Side chains at a strand edge: a minibinder for an HK97 gp10 family phage protein

A binder at this site has to pair with exposed backbone, cover aromatic side chains and accommodate both positive and negative charges, all on one stretch of surface. The target is an HK97 gp10 family phage protein from Agaricales, possibly just one domain of it, and the binder has 72 residues. Every structure and every effect on binding described here comes from computer prediction, with nothing measured.

Target sequence: MAGLVVDIVKGIQSAVKEDNTNRETFTTGVVAEGRRRWPEYNFVVCHVEHASQWDGIRGQDWDHRHEEVDIVVGGTIGYEIYYARSGIFQRVGDGGYINWAFAGNVQEKSFDGKTLRFASPV

Starting binder: MEFKKLDPDAIFQIGLDDEEGILIMASLYKNGVEIKYYPKNSFEPVEVELSDEQKRLVKNLKKIALEYLKSQ

Predicted starting complex, target first:
């Protein structure tokens, strides 16, 4: 599972060339490709402060990778990439398309849109 | 914390929010893609006049969703 995320990140990174367009392409691209390659998981990519409560066993039902991505001027930017069968994700930091994206079976959302409940996509 | 149920018939959603805090979700169905806009602090989607930035974001999400359908 971790190797799949690395392959997705590398594929997206090689295709992008501009700062904010790059970050949008990266966030949406990672979650879309993750869903295509591993349809039994939900995907969230997030650069900002967040919390999560994923169901089941880490390494089996969900996991997480930190990836440094060479898509910004002057260096890299770090993203946290989650894949999970089900659970809750809460964005705490700033929103926006450059900071987070998600894909999967979103069953519920909070009033402020910062917290999402995912069910199994299969 | 209170949650609002979203459409259970969607196969898959992909989403993000814009700089103004509007949550934009593309929902995939067997027969197509639907875009919904949720204002900050709202359970219900709305119809909005989109800025040029928001139109670009929506176009990108719709393209990704449609490409996903074709790959299935």
């Amino acid at each position: 599972m971790a190797g799949l995320v690395v392959d997705i990140v590398k594929g997206i990174q090689s295709a992008v060339k501009e700062d904010n367009t790059n970050r949008e392409t990266f966030t949406t691209g990672v979650v879309a490709e993750g869903r295509r390659r591993w349809p039994e998981y939900n995907f969230v990519v997030c650069h900002v402060e967040h919390a999560s409560q994923w169901d089941g066993i880490r390494g089996q039902d969900w996991d997480h990778r930190h990836e440094e991505v060479d898509i910004v001027v002057g260096g890299t930017i770090g993203y946290e990439i989650y894949y999970a069968r089900s659970g809750i994700f809460q964005r705490v930091g700033d929103g926006g398309y450059i900071n987070w994206a998600f894909a999967g079976n979103v069953q519920e959302k909070s009033f402020d849109g910062k917290t999402l409940r995912f069910a199994s996509p299969v | 914390m209170e949650f609002k149920k979203l459409d259970p018939d969607a196969i898959f959603q992909i989403g993000l929010d814009d700089e103004e805090g509007i949550l934009i979700m593309a929902s995939l169905y067997k027969n197509g893609v639907e875009i919904k806009y949720y204002p900050k602090n709202s359970f219900e989607p709305v119809e909005v006049e989109l800025s040029d930035e928001q139109k670009r974001l929506v176009k990108n999400l719709k393209k990704i969703a449609l490409e996903y359908l074709k790959s299935q």

In the starting model, the binder's first strand runs along the target's Phe102 to Gly104, its N-terminal loop follows the target's Gln107 to Ser110, and its helix faces a target helix. Each design makes one or two swaps in the template, meaning the best binder so far, and is compared with it.

The first design has histidine in place of Gln13 and proline in place of Asn41. Gln13, in the first strand, pairs backbones with the target's Gly104 and hydrogen-bonds to its Val106, while Asn41, in a loop, leans on target Phe111. The score is essentially unchanged, so the template stays. His13 keeps the pairing but loses the bond to Val106, and Pro41 still meets Phe111, suggesting that neither amide is essential.

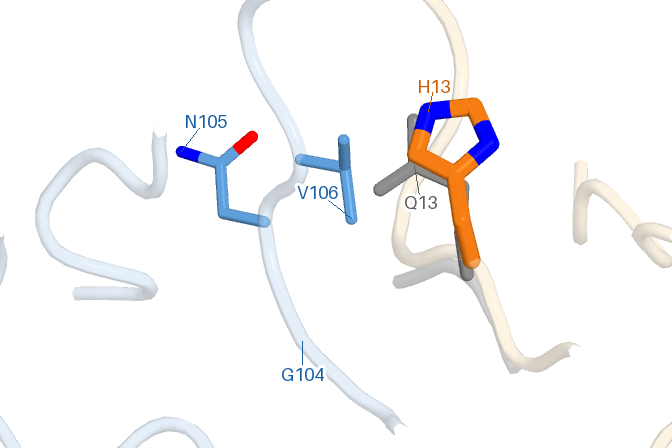
Histidine in place of Gln13 near target Gly104 to Val106, with the old side chain gray, the new one orange and target residues blue. Each close-up shows one of several predicted models, with close polar atoms joined by dashes; the text goes by what most predictions agree on, which may be fewer bonds.

Next comes asparagine in place of Lys5, a loop residue that only grazes the target's Gln107 and Glu108. This scores level with the template and is not kept. Asn5 is just as peripheral, so the positive charge apparently does little despite the nearby glutamate.

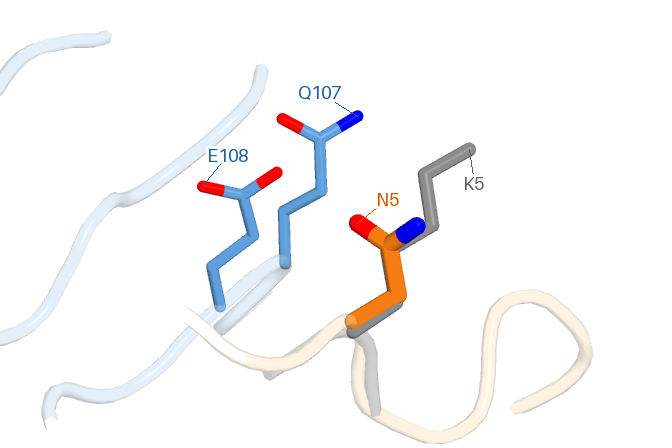
Asparagine in place of Lys5, with target Gln107 and Glu108.

Phenylalanine in place of Met1 is paired with glutamate in place of Phe43. Both are loop positions, Met1 resting on the target's Ser110 and Thr115, and Phe43 on its Ser110 and Phe111. The design scores below the template and is dropped. Phe1 finds no lasting partner, and Glu43 retains only Phe111. Uncovering Ser110 may be the cost, though either swap could be responsible.

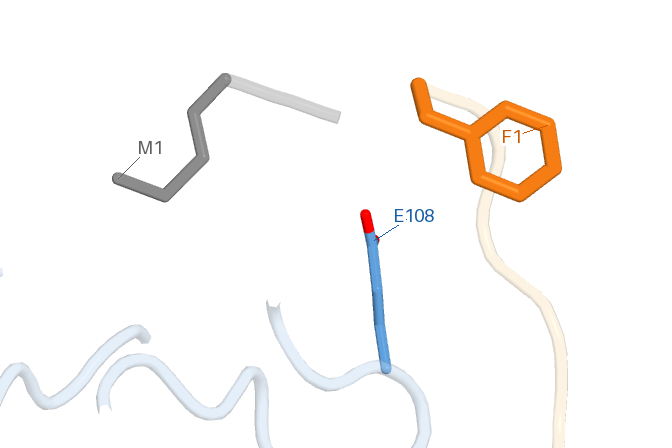
Phenylalanine in place of Met1, with target Glu108 and the old binder laid onto the new pose.

In the first strand, valine goes in place of Ile14 and methionine in place of Asp18. Ile14 touches the target's Val31 and Ala103, while Asp18 skims its Gly96 and Tyr97. Predicted binding holds steady, and the template stands. The shorter Val14 reaches only Ala103, Met18 settles against Tyr97, and the binder's Asp17 shifts its backbone pairing from target Tyr97 to Trp100. Gains and losses may cancel.

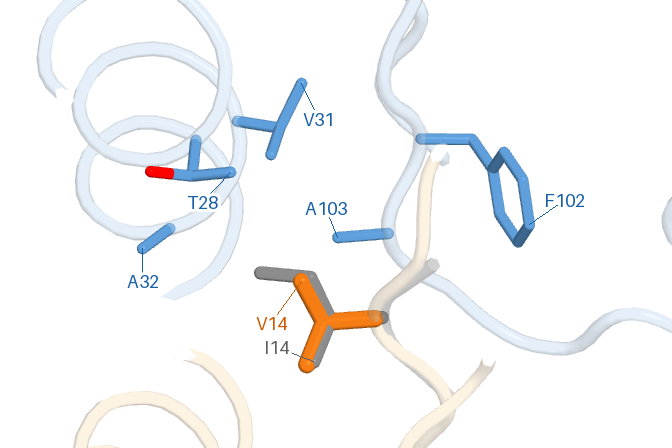
Valine in place of Ile14, with target Thr28, Val31, Ala32, Phe102 and Ala103.

Glycine in place of Asn41 removes a side chain lying against the target's Phe111. The score hardly moves, and the swap is left behind. Gly41 makes a backbone hydrogen bond with Phe111 instead. Together with the proline result, this suggests the asparagine side chain is dispensable.

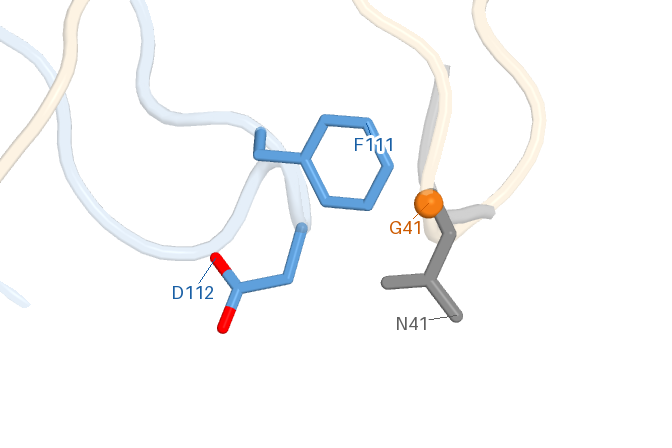
Glycine in place of Asn41, with target Phe111 and Asp112.

Another design puts leucine in place of both Phe3 and Phe12. Phe3, in the N-terminal loop, lies across the target's Glu108, Lys109, Ser110 and Thr115, and Phe12, in the first strand, meets its Arg35, Ala103 and Gly104. The pair is predicted to strengthen binding and becomes the template. Leu3 keeps the same partners, Leu12 lets go of Ala103, and the binder's Arg56 gains a hydrogen bond to target Tyr97. A smaller, flexible hydrophobe may sit more easily than a ring at one or both positions.

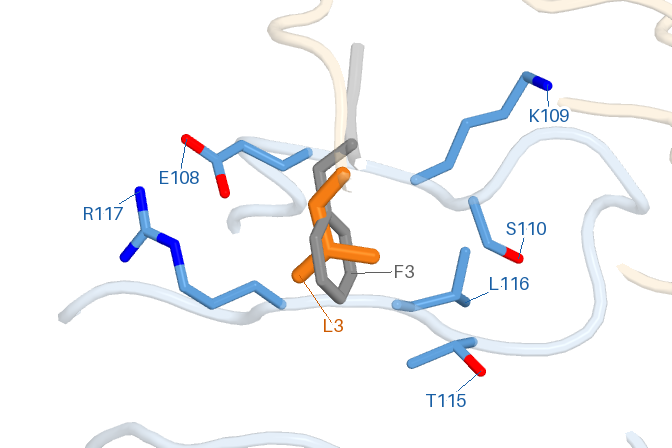
Leucine in place of Phe3, with target Glu108 to Ser110 and Thr115 to Arg117.

Valine in place of Ile14 returns, now with lysine in place of Asn60. Ile14 at this point touches just the target's Ala103, and Asn60, on the helix, hydrogen-bonds to its Glu24. This scores above the template, and both swaps carry forward. Val14 keeps Ala103, while Lys60 forms a salt bridge with Glu24 and lies along target Thr28. The charge pair is the likelier explanation, although neither swap is tested alone.

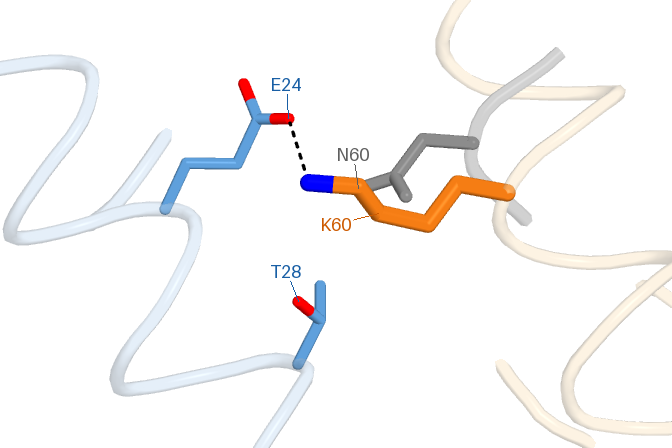
Lysine in place of Asn60, with target Glu24 and Thr28.

Now valine goes in place of Leu12, which contacts the target's Arg35 and Gly104, and phenylalanine in place of Asn41, beside its Phe111. The prediction is weaker binding, so neither is kept. Val12 no longer reaches Arg35, while Phe41 adds contact with target Asp112. Valine may be too short where leucine and phenylalanine both span the gap, but a ring beside an aspartate could also be unhelpful.

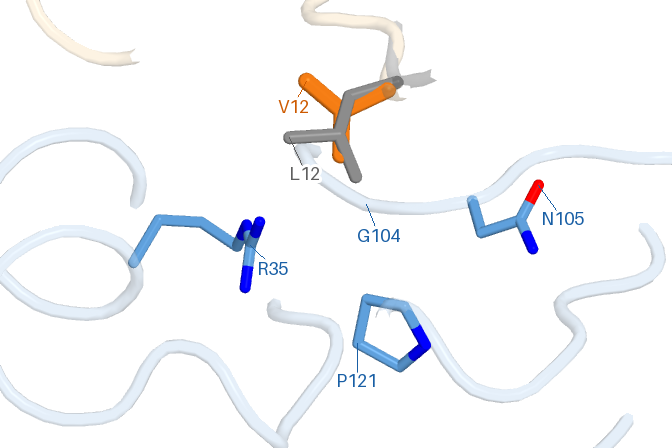
Valine in place of Leu12, with target Arg35, Gly104, Asn105 and Pro121.

Serine in place of Lys5 comes with aspartate in place of Phe43. In this template Lys5 rests against the target's Glu108, and Phe43 covers its Ser110 and Phe111. The result falls below the template and is set aside. Ser5 makes only glancing contact, and Asp43 gives up Ser110 while forming a salt bridge with target Lys109. Since position 5 tolerated asparagine, losing the ring is the stronger suspect, and the new charge pair does not rescue the design.

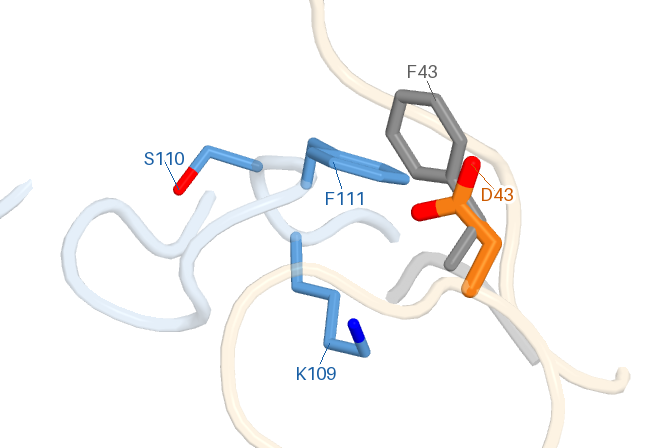
Aspartate in place of Phe43, with target Lys109, Ser110 and Phe111.

Asparagine in place of Ile11 alters a first-strand residue that just brushes the target's Asn105. The design ties with the template, which is retained. Asn11 stays at the fringe, near target Gly104, Asn105 and Gln107, which probably explains why a polar side chain does as well as a greasy one.

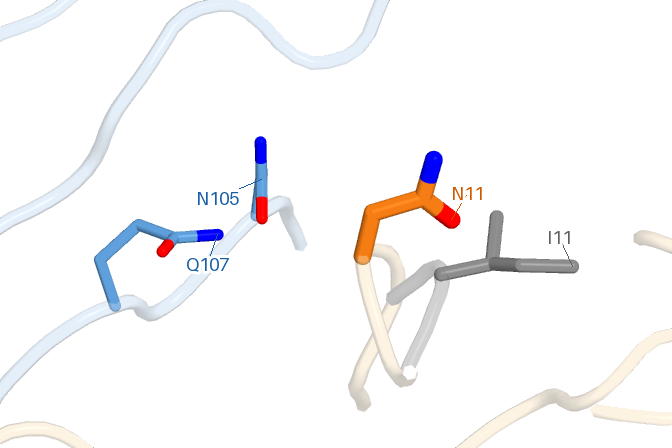
Asparagine in place of Ile11, with target Asn105 and Gln107.

The next pair is serine in place of Leu6 and alanine in place of Gly15. Leu6, in the N-terminal loop, lies along the target's Val106 to Lys109 and pairs backbones with its Gln107. Gly15, in the first strand, does the same with target Phe102. The design scores far below the template and is discarded. No reliable bound arrangement emerges, so there are no new contacts to read. Serine may strip away needed hydrophobic cover, or alanine's methyl may crowd the paired strands.

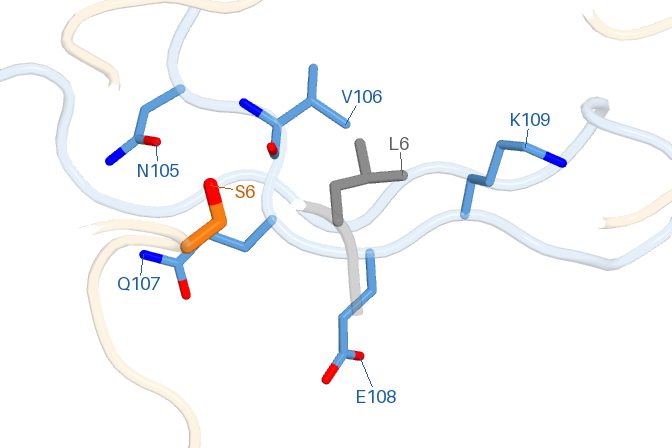
Serine in place of Leu6, laid onto the earlier design's pose, with target Asn105 to Lys109.

Isoleucine in place of Leu6 revisits that contact with the target's Val106 to Lys109, alongside glutamate in place of Lys40, a loop residue with no regular partner. Modelled binding strengthens, making this the template. Ile6 keeps the Gln107 backbone bond and the Lys109 contact, Glu40 sits loosely near target Phe111 and Asp112, and the binder's Met25 now reaches target Val106. Isoleucine's branching may favor an extended backbone, but the contacts offer no clear explanation.

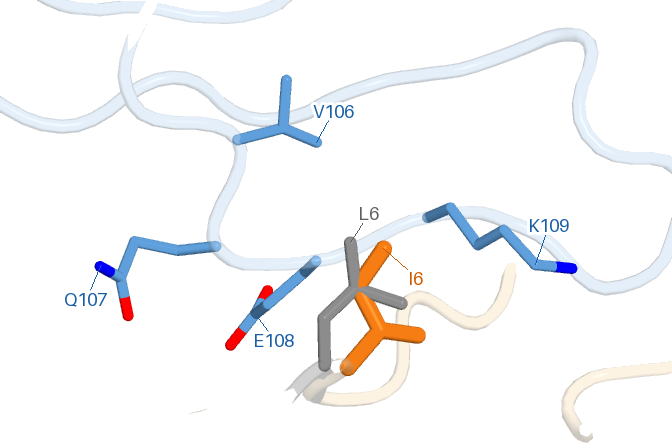
Isoleucine in place of Leu6, with target Val106 to Lys109.

Proline in place of Gly15 is combined with valine in place of Leu57. Gly15 bonds to the backbone of the target's Phe102, and Leu57, on the helix, touches its Tyr97. Predicted binding weakens sharply, and the template is unchanged. The binder cannot be placed with any certainty. Proline lacks the backbone NH used in strand pairing and, like alanine, adds bulk where glycine has none. That points toward position 15, although valine is also a poorer helix former than leucine.

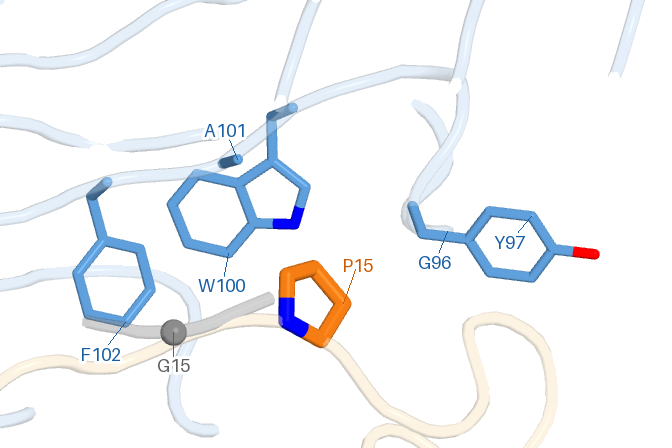
Proline in place of Gly15, laid onto the earlier design's pose, with target Gly96, Tyr97 and Trp100 to Phe102.

Further along the first strand, isoleucine goes in place of Leu16 and leucine in place of Asp17. Leu16 sits against the target's Tyr97 and Ala101. Asp17 forms a salt bridge with target Arg91 and hydrogen bonds with its Gly96, Tyr97 and Trp100. This lands far below the template and is dropped. Ile16 keeps its partners, and Leu17 still touches Arg91 and Trp100, but of its polar bonds only the backbone pairing with Tyr97 survives. Losing the carboxylate probably does much of the damage.

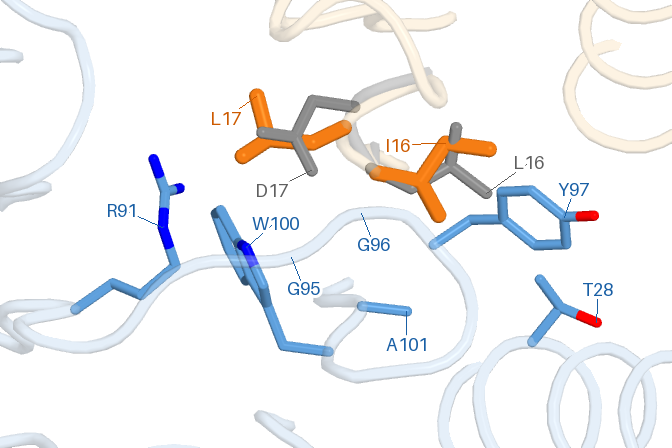
Leucine in place of Asp17 and isoleucine in place of Leu16, with target Thr28, Arg91, Gly95 to Tyr97, Trp100 and Ala101.

Alanine in place of Leu16, on its own, trims the side chain facing the target's Tyr97 and Ala101. It is predicted to weaken binding and is not adopted. Ala16 still touches both, but a methyl presumably fills the space less well than leucine does. Farther off, the binder's Ser42 loses its backbone bond with target Phe111.

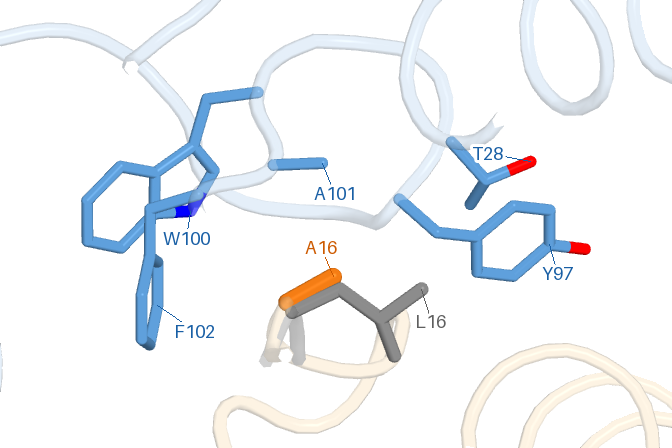
Alanine in place of Leu16, with target Thr28, Tyr97 and Trp100 to Phe102.

Tryptophan in place of Leu16 enlarges that same contact with the target's Tyr97 and Ala101, while leucine in place of Phe43 changes the residue over its Ser110 and Phe111. The score drops far below the template's, and neither swap stays. Trp16 reaches target Thr28 as well, and Leu43 trades Ser110 for Lys109. The indole may be too large for the space, and the missing ring at 43 may add to the loss.

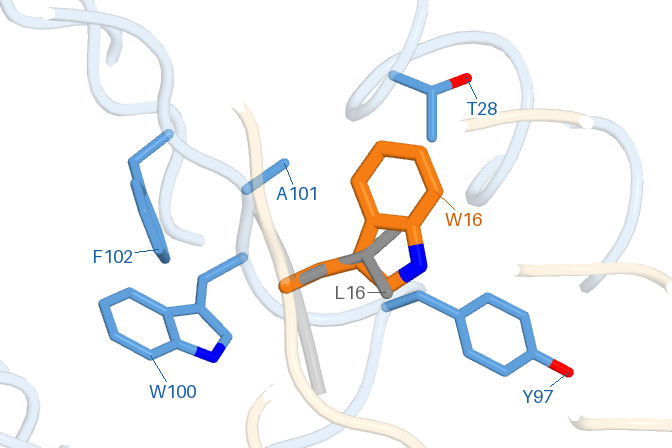
Tryptophan in place of Leu16, with target Thr28, Tyr97 and Trp100 to Phe102.

Asparagine in place of Lys36 changes a third-strand residue that has no persistent contact with the target. The design scores above the template and replaces it. Asn36 makes no lasting contact either. Elsewhere, the binder's Phe43 gains a backbone hydrogen bond to target Lys109 and its Leu12 regains Ala103, while other contacts fade. The effect seems indirect, and the contacts do not explain it.

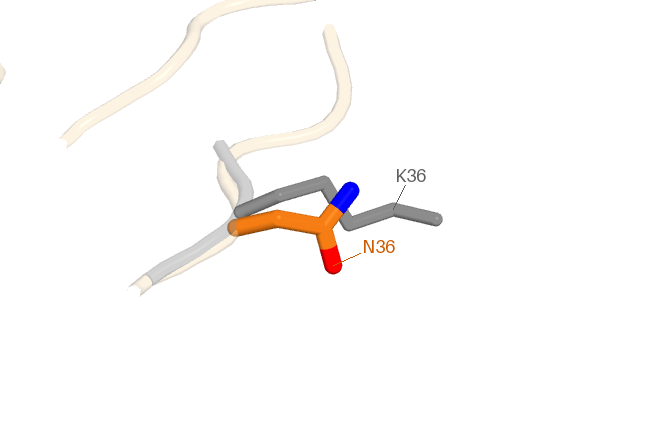
Asparagine in place of Lys36, with no target residue close enough to be drawn.

Alanine in place of Leu16 appears again, this time with tyrosine in place of Phe43. Leu16 faces the target's Tyr97 and Ala101, while Phe43 covers its Ser110 and Phe111 and bonds to Lys109. A large loss of binding is predicted, so the template holds. Both new residues keep those partners. Alanine alone cost less on the previous template, hinting that tyrosine's hydroxyl adds a penalty the contacts do not reveal.

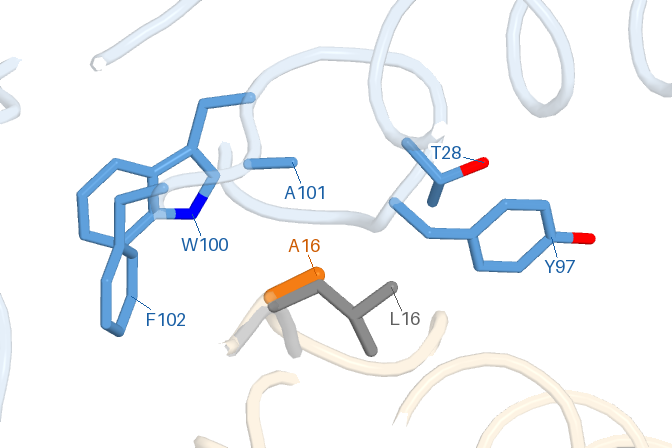
Alanine in place of Leu16, with target Thr28, Tyr97 and Trp100 to Phe102.

Arginine goes in place of both Leu3 and Ile6 in the N-terminal loop. Leu3 covers the target's Glu108 to Ser110 and Thr115, and Ile6 lies along its Gln107 to Lys109, pairing backbones with Gln107. The design scores below the template and is not kept. Arg3 forms a salt bridge with Glu108 but leaves its other partners, and Arg6 only hydrogen-bonds to target Asn105. These polar gains apparently cannot replace nonpolar cover and backbone pairing.

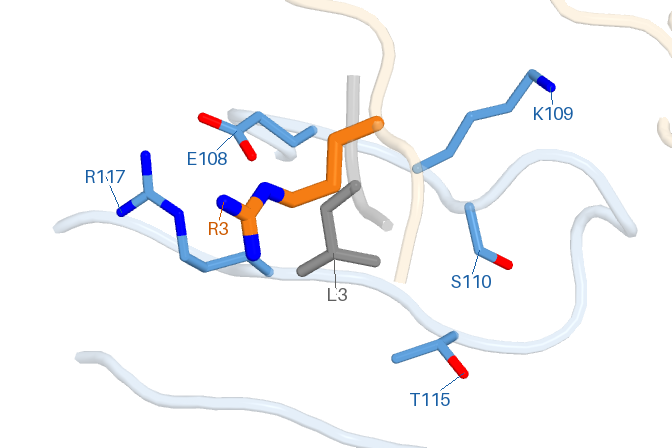
Arginine in place of Leu3, with target Glu108 to Ser110, Thr115 and Arg117.

The best design overall is the template that gained Asn36, which also carries Leu3, Ile6, Leu12, Val14, Glu40 and Lys60. It scores far above the starting binder, and its interface is predicted with confidence.

Final binder: MELKKIDPDAILQVGLDDEEGILIMASLYKNGVEINYYPENSFEPVEVELSDEQKRLVKKLKKIALEYLKSQ

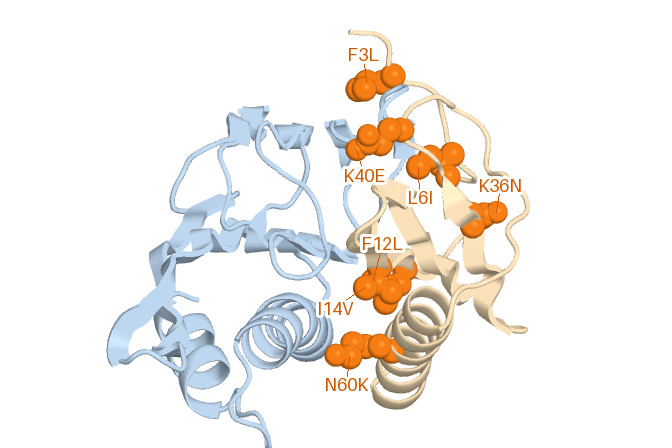
The whole final complex, with the target pale blue, the binder pale orange and side chains that differ from the start as orange spheres.

The predictions favor a binder that pairs its backbone with the target's Phe102, Gly104, Gln107 and Lys109 and surrounds those bonds with well-fitted nonpolar side chains. That means leucine at binder positions 3 and 12, isoleucine at 6, glycine at 15, leucine at 16 against target Tyr97 and Ala101, and phenylalanine at 43 over target Ser110 and Phe111. The favored charges are the binder's Asp17 facing target Arg91, and its Arg56 and Lys60 facing target Glu24. Binder positions 5 and 11 tolerate asparagine, and 41 tolerates glycine or proline.

They argue against anything larger than glycine at 15, shrinking or enlarging Leu16, removing the carboxylate at 17, and trading hydrophobic cover at 3, 6 or 43 for charge, even when a salt bridge forms. Most of these preferences rest on paired swaps, so the share due to any single residue remains an inference.